# Side-chain substitutions in a nanobody directed against NifX

The site considered here on the *Paenibacillus* nitrogen fixation protein NifX poses a problem of mixed chemistry. Its strands and neighbouring helix set aliphatic and aromatic side chains among glutamates and arginines. A binder must therefore cover nonpolar surface while leaving charged groups and backbone amides either solvated or paired.

Target sequence: MKIAFTSDDGLTVNAHFGQSLQFAIYKMTRSGAVELLEIRRIPTDSGQDEHGKIAARIAAVEDCALVFLMQIGASAAARVTRKKIMPVKVPGGSSIEGQLRRLQEMLRGTPPLWLAKIFNEEEALEEGEKQNGRAGR

Starting nanobody (VHH, 117 residues): QLQLVESGGGLVQAGGSMRLSCAASGFISSQQFGWHRQAPGKQRELVAKILFSLASYDDSVKGRFTISRDNTKNTVYLQMNSLKVEDTAVYYCAARVWVGGSSEYYWGQGTQVTVSS

Co-folded model of the target and the binder:
Amino acid sequence: MKIAFTSDDGLTVNAHFGQSLQFAIYKMTRSGAVELLEIRRIPTDSGQDEHGKIAARIAAVEDCALVFLMQIGASAAARVTRKKIMPVKVPGGSSIEGQLRRLQEMLRGTPPLWLAKIFNEEEALEEGEKQNGRAGR
Amino acid sequence: QLQLVESGGGLVQAGGSMRLSCAASGFISSQQFGWHRQAPGKQRELVAKILFSLASYDDSVKGRFTISRDNTKNTVYLQMNSLKVEDTAVYYCAARVWVGGSSEYYWGQGTQVTVSS
Repeated sequence: MKIAFTSDDGLTVNAHFGQSLQFAIYKMTRSGAVELLEIRRIPTDSGQDEHGKIAARIAAVEDCALVFLMQIGASAAARVTRKKIMPVKVPGGSSIEGQLRRLQEMLRGTPPLWLAKIFNEEEALEEGEKQNGRAGR
Repeated sequence: QLQLVESGGGLVQAGGSMRLSCAASGFISSQQFGWHRQAPGKQRELVAKILFSLASYDDSVKGRFTISRDNTKNTVYLQMNSLKVEDTAVYYCAARVWVGGSSEYYWGQGTQVTVSS
């Protein structure tokens, strides 16, 4: 699964979703292996209104299963949840390493249903793509 | 600009242990470091990587090798236990450094590890 962190320093969750300058994008496998995939910078604001700023950030995380953040507005939260992205609110200054380690610990045990569902759905999608059928997906 | 220097390689008997070191000229705790190896006639392969203190391993070395880092010494280590002849290779330290939205790989010169039966 891909995991986004709202992080301007690459070390901590330190931004509101609608105000982040970048997202640090990690990949975690079912075995708990972790990789930093990329830093997705939000394009310099060109005078966009609040709706346009939120849309840019949703686009930056649209392929992620989780987005860790300090705060998110109710409208933006509804929009990311509709895209099957789980916003995870943590205290400002929470470490990225700490969040990744907590997810790894969940995977070593019996993972929560929501976490198991994320991986089950991703594996089903990958199987459909390998069959390369016109499945109407 | 990042420079990586490996050390600690040499000759070791099968079943033995060895520790490789990688000294870095600059060190950021969020950078990803890895050990790769290239056996004669084979492609270079990832052996282990570390991000923060979170390690991952190739299946062929899992349980035998341990990657670690010391941020105060700007050094990454590879502890190799229960060595096998098939572990014989040149071992390279690598760092993935993010510059803007893209990454660059920096490589050391390599250190030879030879496992004799």

Residues are numbered sequentially along each chain, rather than by an antibody convention. All structures and outcomes were computed from models of the interface, and none was measured.

In the starting model, the binder's CDR2 spanned strand and helix. Its K49 formed a salt bridge with target E35, its L51 and F52 lay against target Y26, and its F52, S53 and L54 met the helix. In CDR3, binder R96 also paired with target E35, while binder W98 covered target L36 to I39. Each trial altered the best design so far and was compared with it.

## Trial 1: L54K

L54K probably loosened binding relative to the starting design, according to the prediction. The CDR2 leucine had rested against E97, L100 and R101 on the target helix, whereas the lysine variant could not be placed reliably. Although lysine might have paired with target E97, it plausibly suffered from bringing a positive charge close to target L100 and R101.

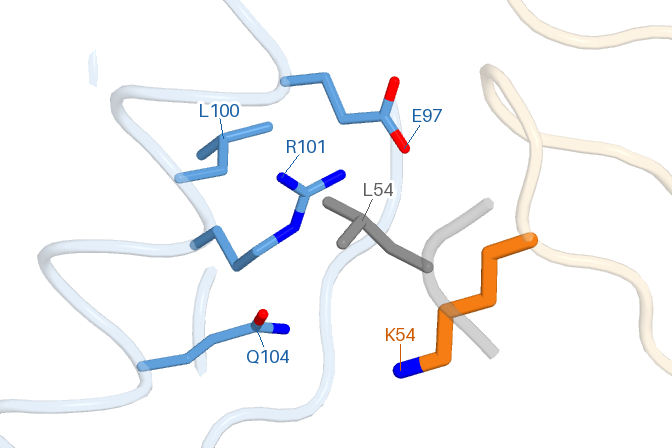
L54K beside target E97, L100, R101 and Q104, with the old side chain in gray, the new one in orange and target residues in blue. Throughout, dashed lines are the polar contacts of just the one model drawn; the text goes by what most predictions agree on, which may be fewer bonds.

## Trial 2: L51M

The predicted result of L51M was poorer binding. Binder L51, in CDR2, had contacted the ring of target Y26, and with methionine the binding orientation became uncertain. Both residues are nonpolar, so the longer, more flexible chain may simply have fitted less well.

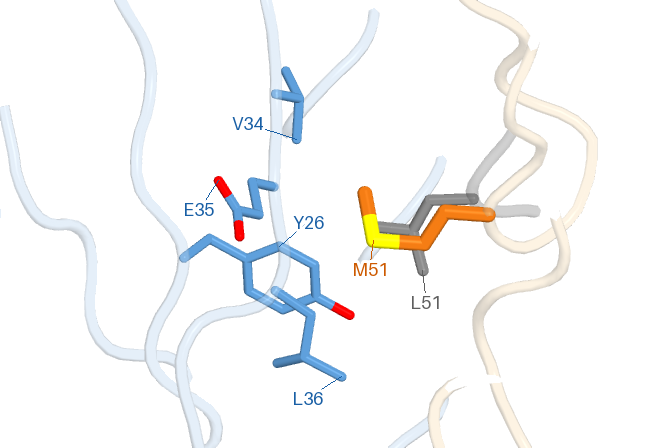
L51M beside target Y26, V34, E35 and L36.

## Trial 3: S30D

With S30D, modelled binding deteriorated relative to the starting design. The CDR1 serine had only grazed L11 in a target loop, and the variant gave no dependable arrangement. So marginal a contact explained little, though a carboxylate may have been unwelcome near target D9.

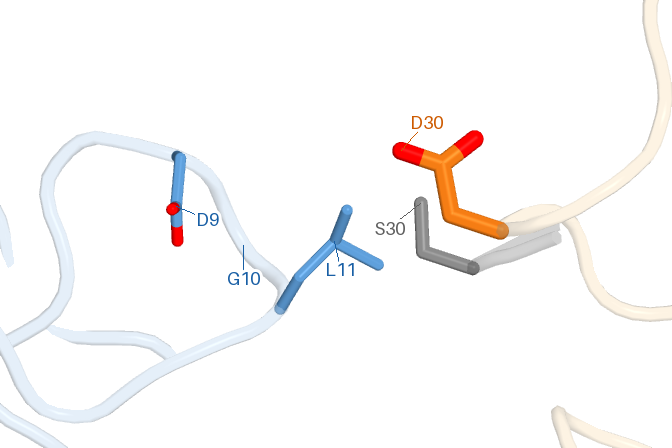
S30D laid onto the earlier design's pose, near target D9, G10 and L11.

## Trial 4: W98L

The W98L variant, set against the starting design, was predicted to be an equivalent binder. In CDR3, leucine preserved the tryptophan's contacts with target L36, E38 and I39 but lost that with L37. A smaller hydrophobic group thus appeared sufficient on this strand, although the substitution was not retained.

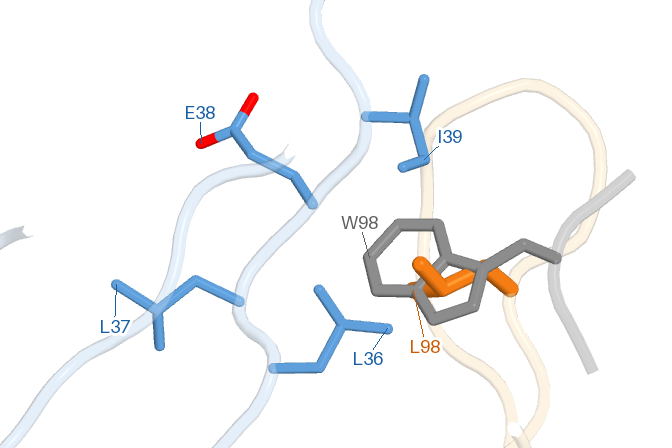
W98L beside target L36, L37, E38 and I39.

## Trial 5: L54D

The binder with L54D was a weaker candidate than the starting design in the calculations. Leucine's contacts with target E97, L100 and R101 gave way to a poorly defined complex. Since both charges had now fared badly here, loss of nonpolar surface was a likelier cause than the sign of the charge.

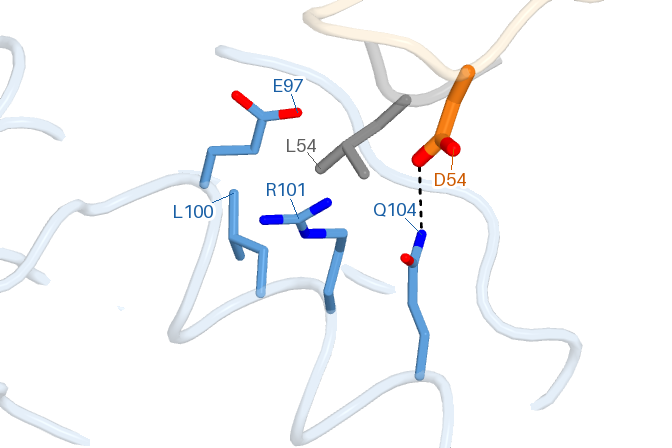
L54D beside target E97, L100, R101 and Q104.

## Trial 6: L54M/G100W

L54M/G100W was predicted to bind more loosely than the starting design. Binder L54 had lain on the target helix, and binder G100, in CDR3, had brushed target R41. No trustworthy geometry emerged for the variant. Either a more flexible helix contact or the bulk of tryptophan could have been responsible, and the trial did not separate them.

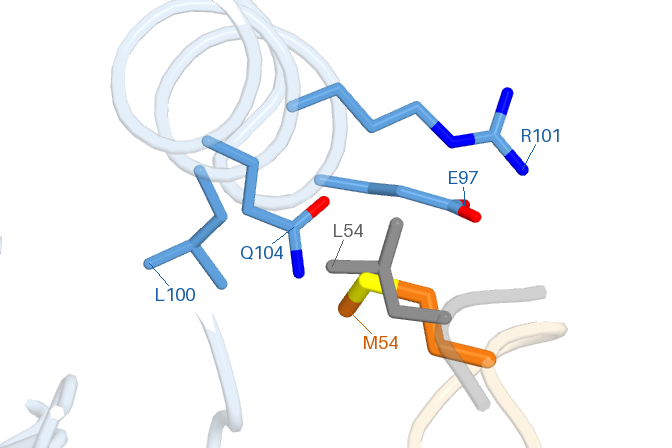
L54M beside target E97, L100, R101 and Q104.

## Trial 7: S30R

S30R left computed binding essentially unaffected. Arginine settled against target G10 and L11, where serine had scarcely reached L11, but binder L54 lost its contact with target E97. The gain and loss may have offset each other, and the serine was kept.

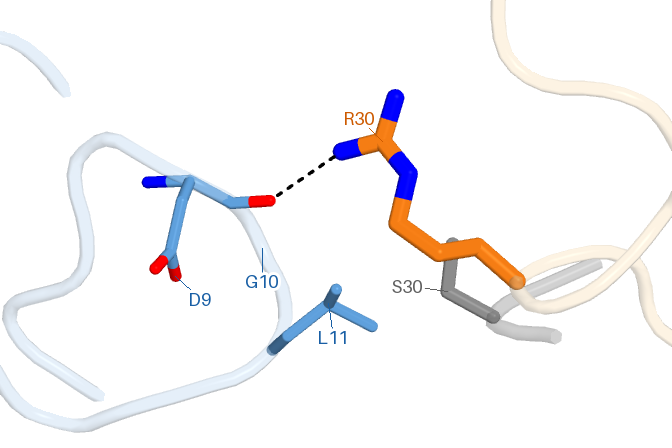
S30R beside target D9, G10 and L11.

## Trial 8: L54G

With L54G, predicted binding fell below that of the starting design. Glycine removed the side chain that had met target E97, L100 and R101, and the binder's placement became unreliable. This was consistent with a need for nonpolar contact, although greater backbone freedom may also have contributed.

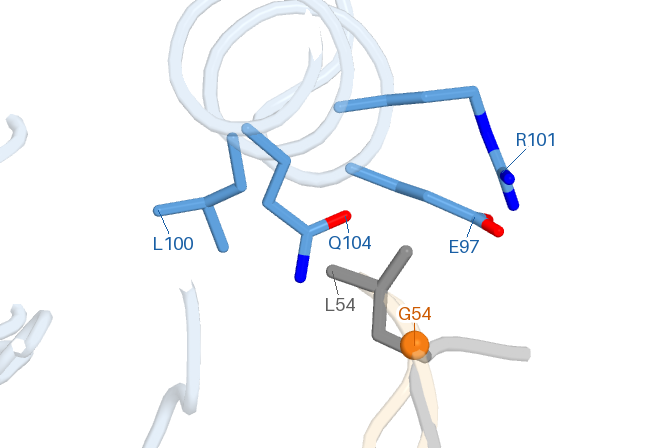
L54G laid onto the earlier design's pose, near target E97, L100, R101 and Q104.

## Trial 9: G101I

The G101I variant, set against the starting design, was predicted to be a stronger binder. The CDR3 glycine had made only glancing contact with target I39, whereas isoleucine lay against both I39 and R41. Supplying a side chain probably extended the interface along the strand. G101I was carried forward.

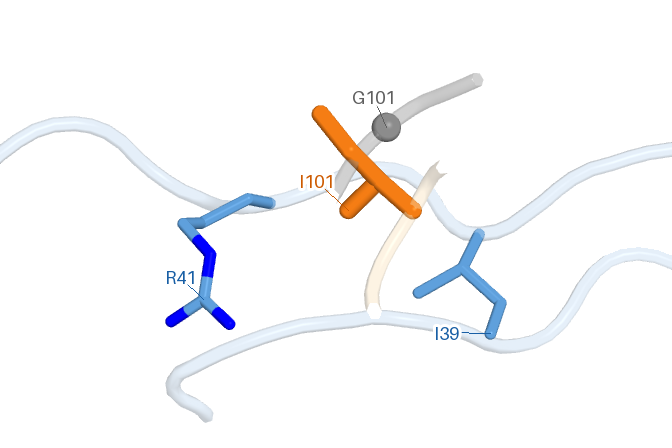
G101I beside target I39 and R41.

## Trial 10: G100I

The binder with G100I added was a far weaker candidate, by prediction, than the best design so far. Binder G100 had only skimmed target I39, and the variant had no well-defined position on the target. Lost contacts could hardly explain so large an effect. The loop may instead have required a backbone conformation that glycine readily adopts and bulky residues resist.

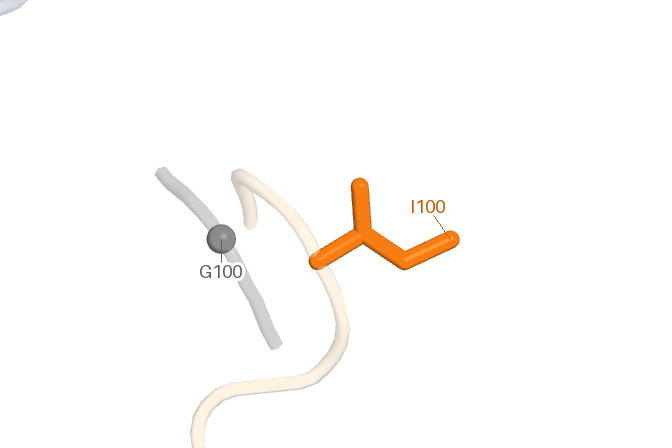
G100I laid onto the earlier design's pose, with no target residue close enough to be drawn.

## Trial 11: L54W

L54W probably loosened binding, as modelled, relative to the best design so far. Leucine had contacted target L100, R101 and Q104 in this background. Tryptophan kept these, reached target V34 and E97, and hydrogen-bonded to target Q104.

However, the nanobody shifted. Binder L51 gained contact with target L36, but the backbone hydrogen bond between binder S53 and target E97 disappeared, as did the contact of binder S56 with target A33 and the salt bridge from binder R96 to target E35. Accommodating the indole apparently cost more elsewhere than it returned locally.

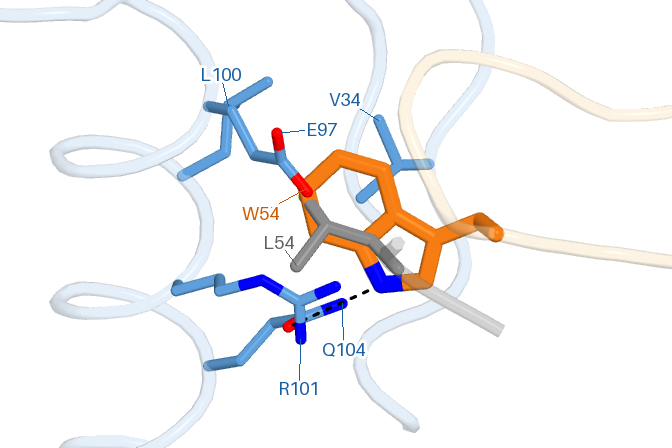
L54W beside target V34, E97, L100, R101 and Q104.

## Trial 12: L51V

The predicted result of L51V was improved binding. Leucine had touched target Y26, V34 and E35, while valine touched only V34. Elsewhere, binder Q32 came against target L36, and binder K49 gained a hydrogen bond to the backbone of target V34. The shorter side chain may have let its neighbours approach the strand, an interpretation that also fitted the poorer result with methionine. L51V was retained alongside G101I.

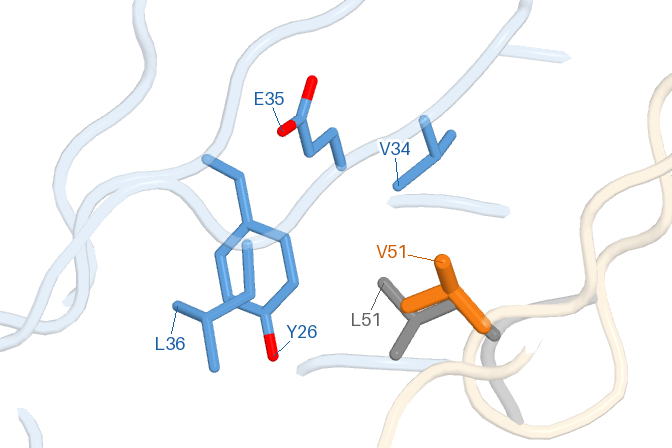
L51V beside target Y26, V34, E35 and L36.

## Trial 13: F52Y/S53T

With F52Y/S53T, computed binding deteriorated sharply against the best design so far. Binder F52 had nestled among target Y26, I96, E97 and L100, while binder S53 had hydrogen-bonded to target E97 and R101. The variant could not be positioned with confidence. Adding just a hydroxyl and a methyl group may have disturbed a closely fitted region, though neither substitution could be blamed individually.

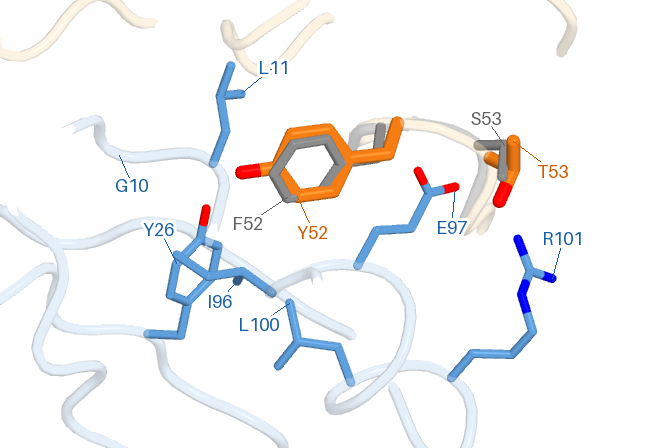
F52Y/S53T laid onto the earlier design's pose, near target residues including Y26, I96, E97, L100 and R101.

## Trial 14: W98F/I101E

The W98F/I101E variant, set against the best design so far, was predicted to bind more strongly. Phenylalanine maintained the tryptophan's contacts from target L36 to I39. Glutamate gave up the isoleucine's contact with target I39, but stayed against target R41 and hydrogen-bonded to its backbone. An acidic group plausibly suited this arginine-bearing stretch, and the smaller ring seemed to cover the strand adequately. Their separate contributions were unresolved, and both were carried forward.

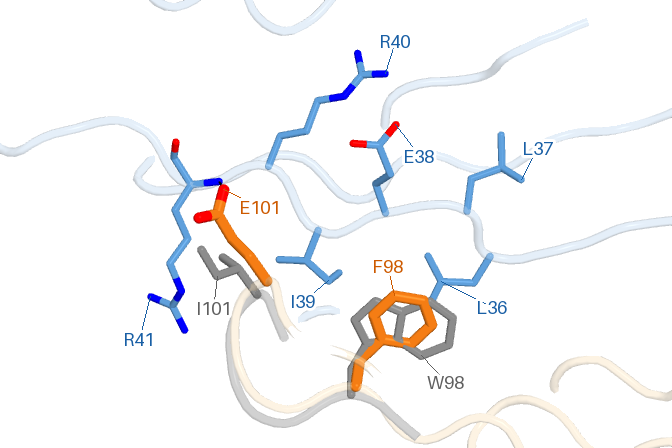
W98F/I101E beside the target strand from L36 to R41.

## Trial 15: F52K/F98Y

The binder with F52K/F98Y was computed to be far weaker than the best design so far. Lysine made no persistent target contact in place of those that binder F52 had made with target Y26, I96, E97 and L100. Tyrosine retained only E38 of the target stretch from L36 to I39, and the nanobody adopted a different orientation. Charging a hydrophobic anchor was a plausible cause, but the tyrosine may have shared responsibility.

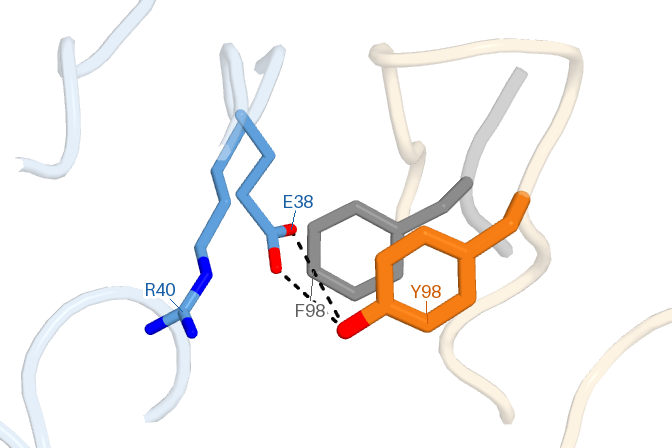
F98Y near target E38 and R40, with the old binder laid onto the new pose.

## Trial 16: S53K/F98V

S53K/F98V was expected from its model to bind much more loosely than the best design so far. Binder S53 had hydrogen-bonded to target E97 and R101, and binder F98 had covered target L36 to I39. No credible placement was obtained after their replacement. Lysine may have been too long for the serine's position and valine too short for the ring's, but neither was tested alone.

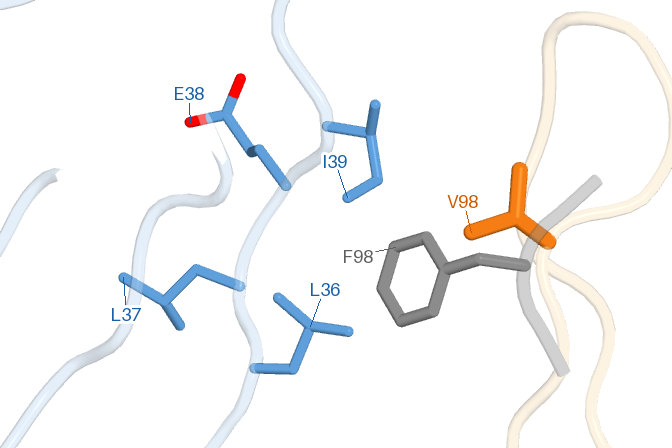
F98V laid onto the earlier design's pose, near target L36, L37, E38 and I39.

## The final design

The best design overall came from trial 14 and differed from the start by L51V/W98F/G101E. Its predicted binding was far better than that of the starting nanobody, and its interface was modelled with confidence.

Final sequence: QLQLVESGGGLVQAGGSMRLSCAASGFISSQQFGWHRQAPGKQRELVAKIVFSLASYDDSVKGRFTISRDNTKNTVYLQMNSLKVEDTAVYYCAARVFVGESSEYYWGQGTQVTVSS

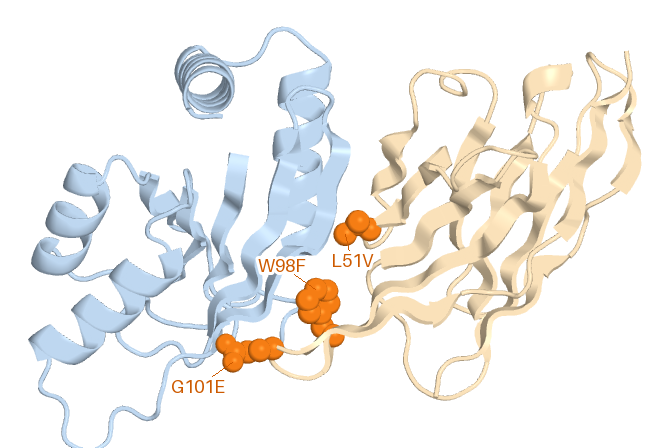
The final complex, with the target in pale blue, the binder in pale orange and side chains that differ from the start as orange spheres.

## What the target asked of a binder

At the target helix, the predictions favored keeping the binder's F52, S53 and L54: a phenyl ring against target Y26 and I96, a small hydrogen-bonding residue for target E97 and R101, and a medium-sized aliphatic group against target L100. Charge, glycine or tryptophan at binder position 54 was disfavored, and every paired substitution involving position 52 or 53 fared far worse.

Along the target strands, the predictions favored a compact valine at binder position 51. In the final model, binder Q32 and K49 hydrogen-bonded to the target backbone at L36 and V34, respectively, and binder R96 paired with target E35. Binder position 98 suited a hydrophobic group able to span target L36 to I39, and binder position 101 a side chain reaching target R41, with phenylalanine and glutamate the best combination tried. Within the binder, the predictions argued against lengthening the side chain at position 51, placing aspartate at position 30, or replacing G100 with a bulky residue.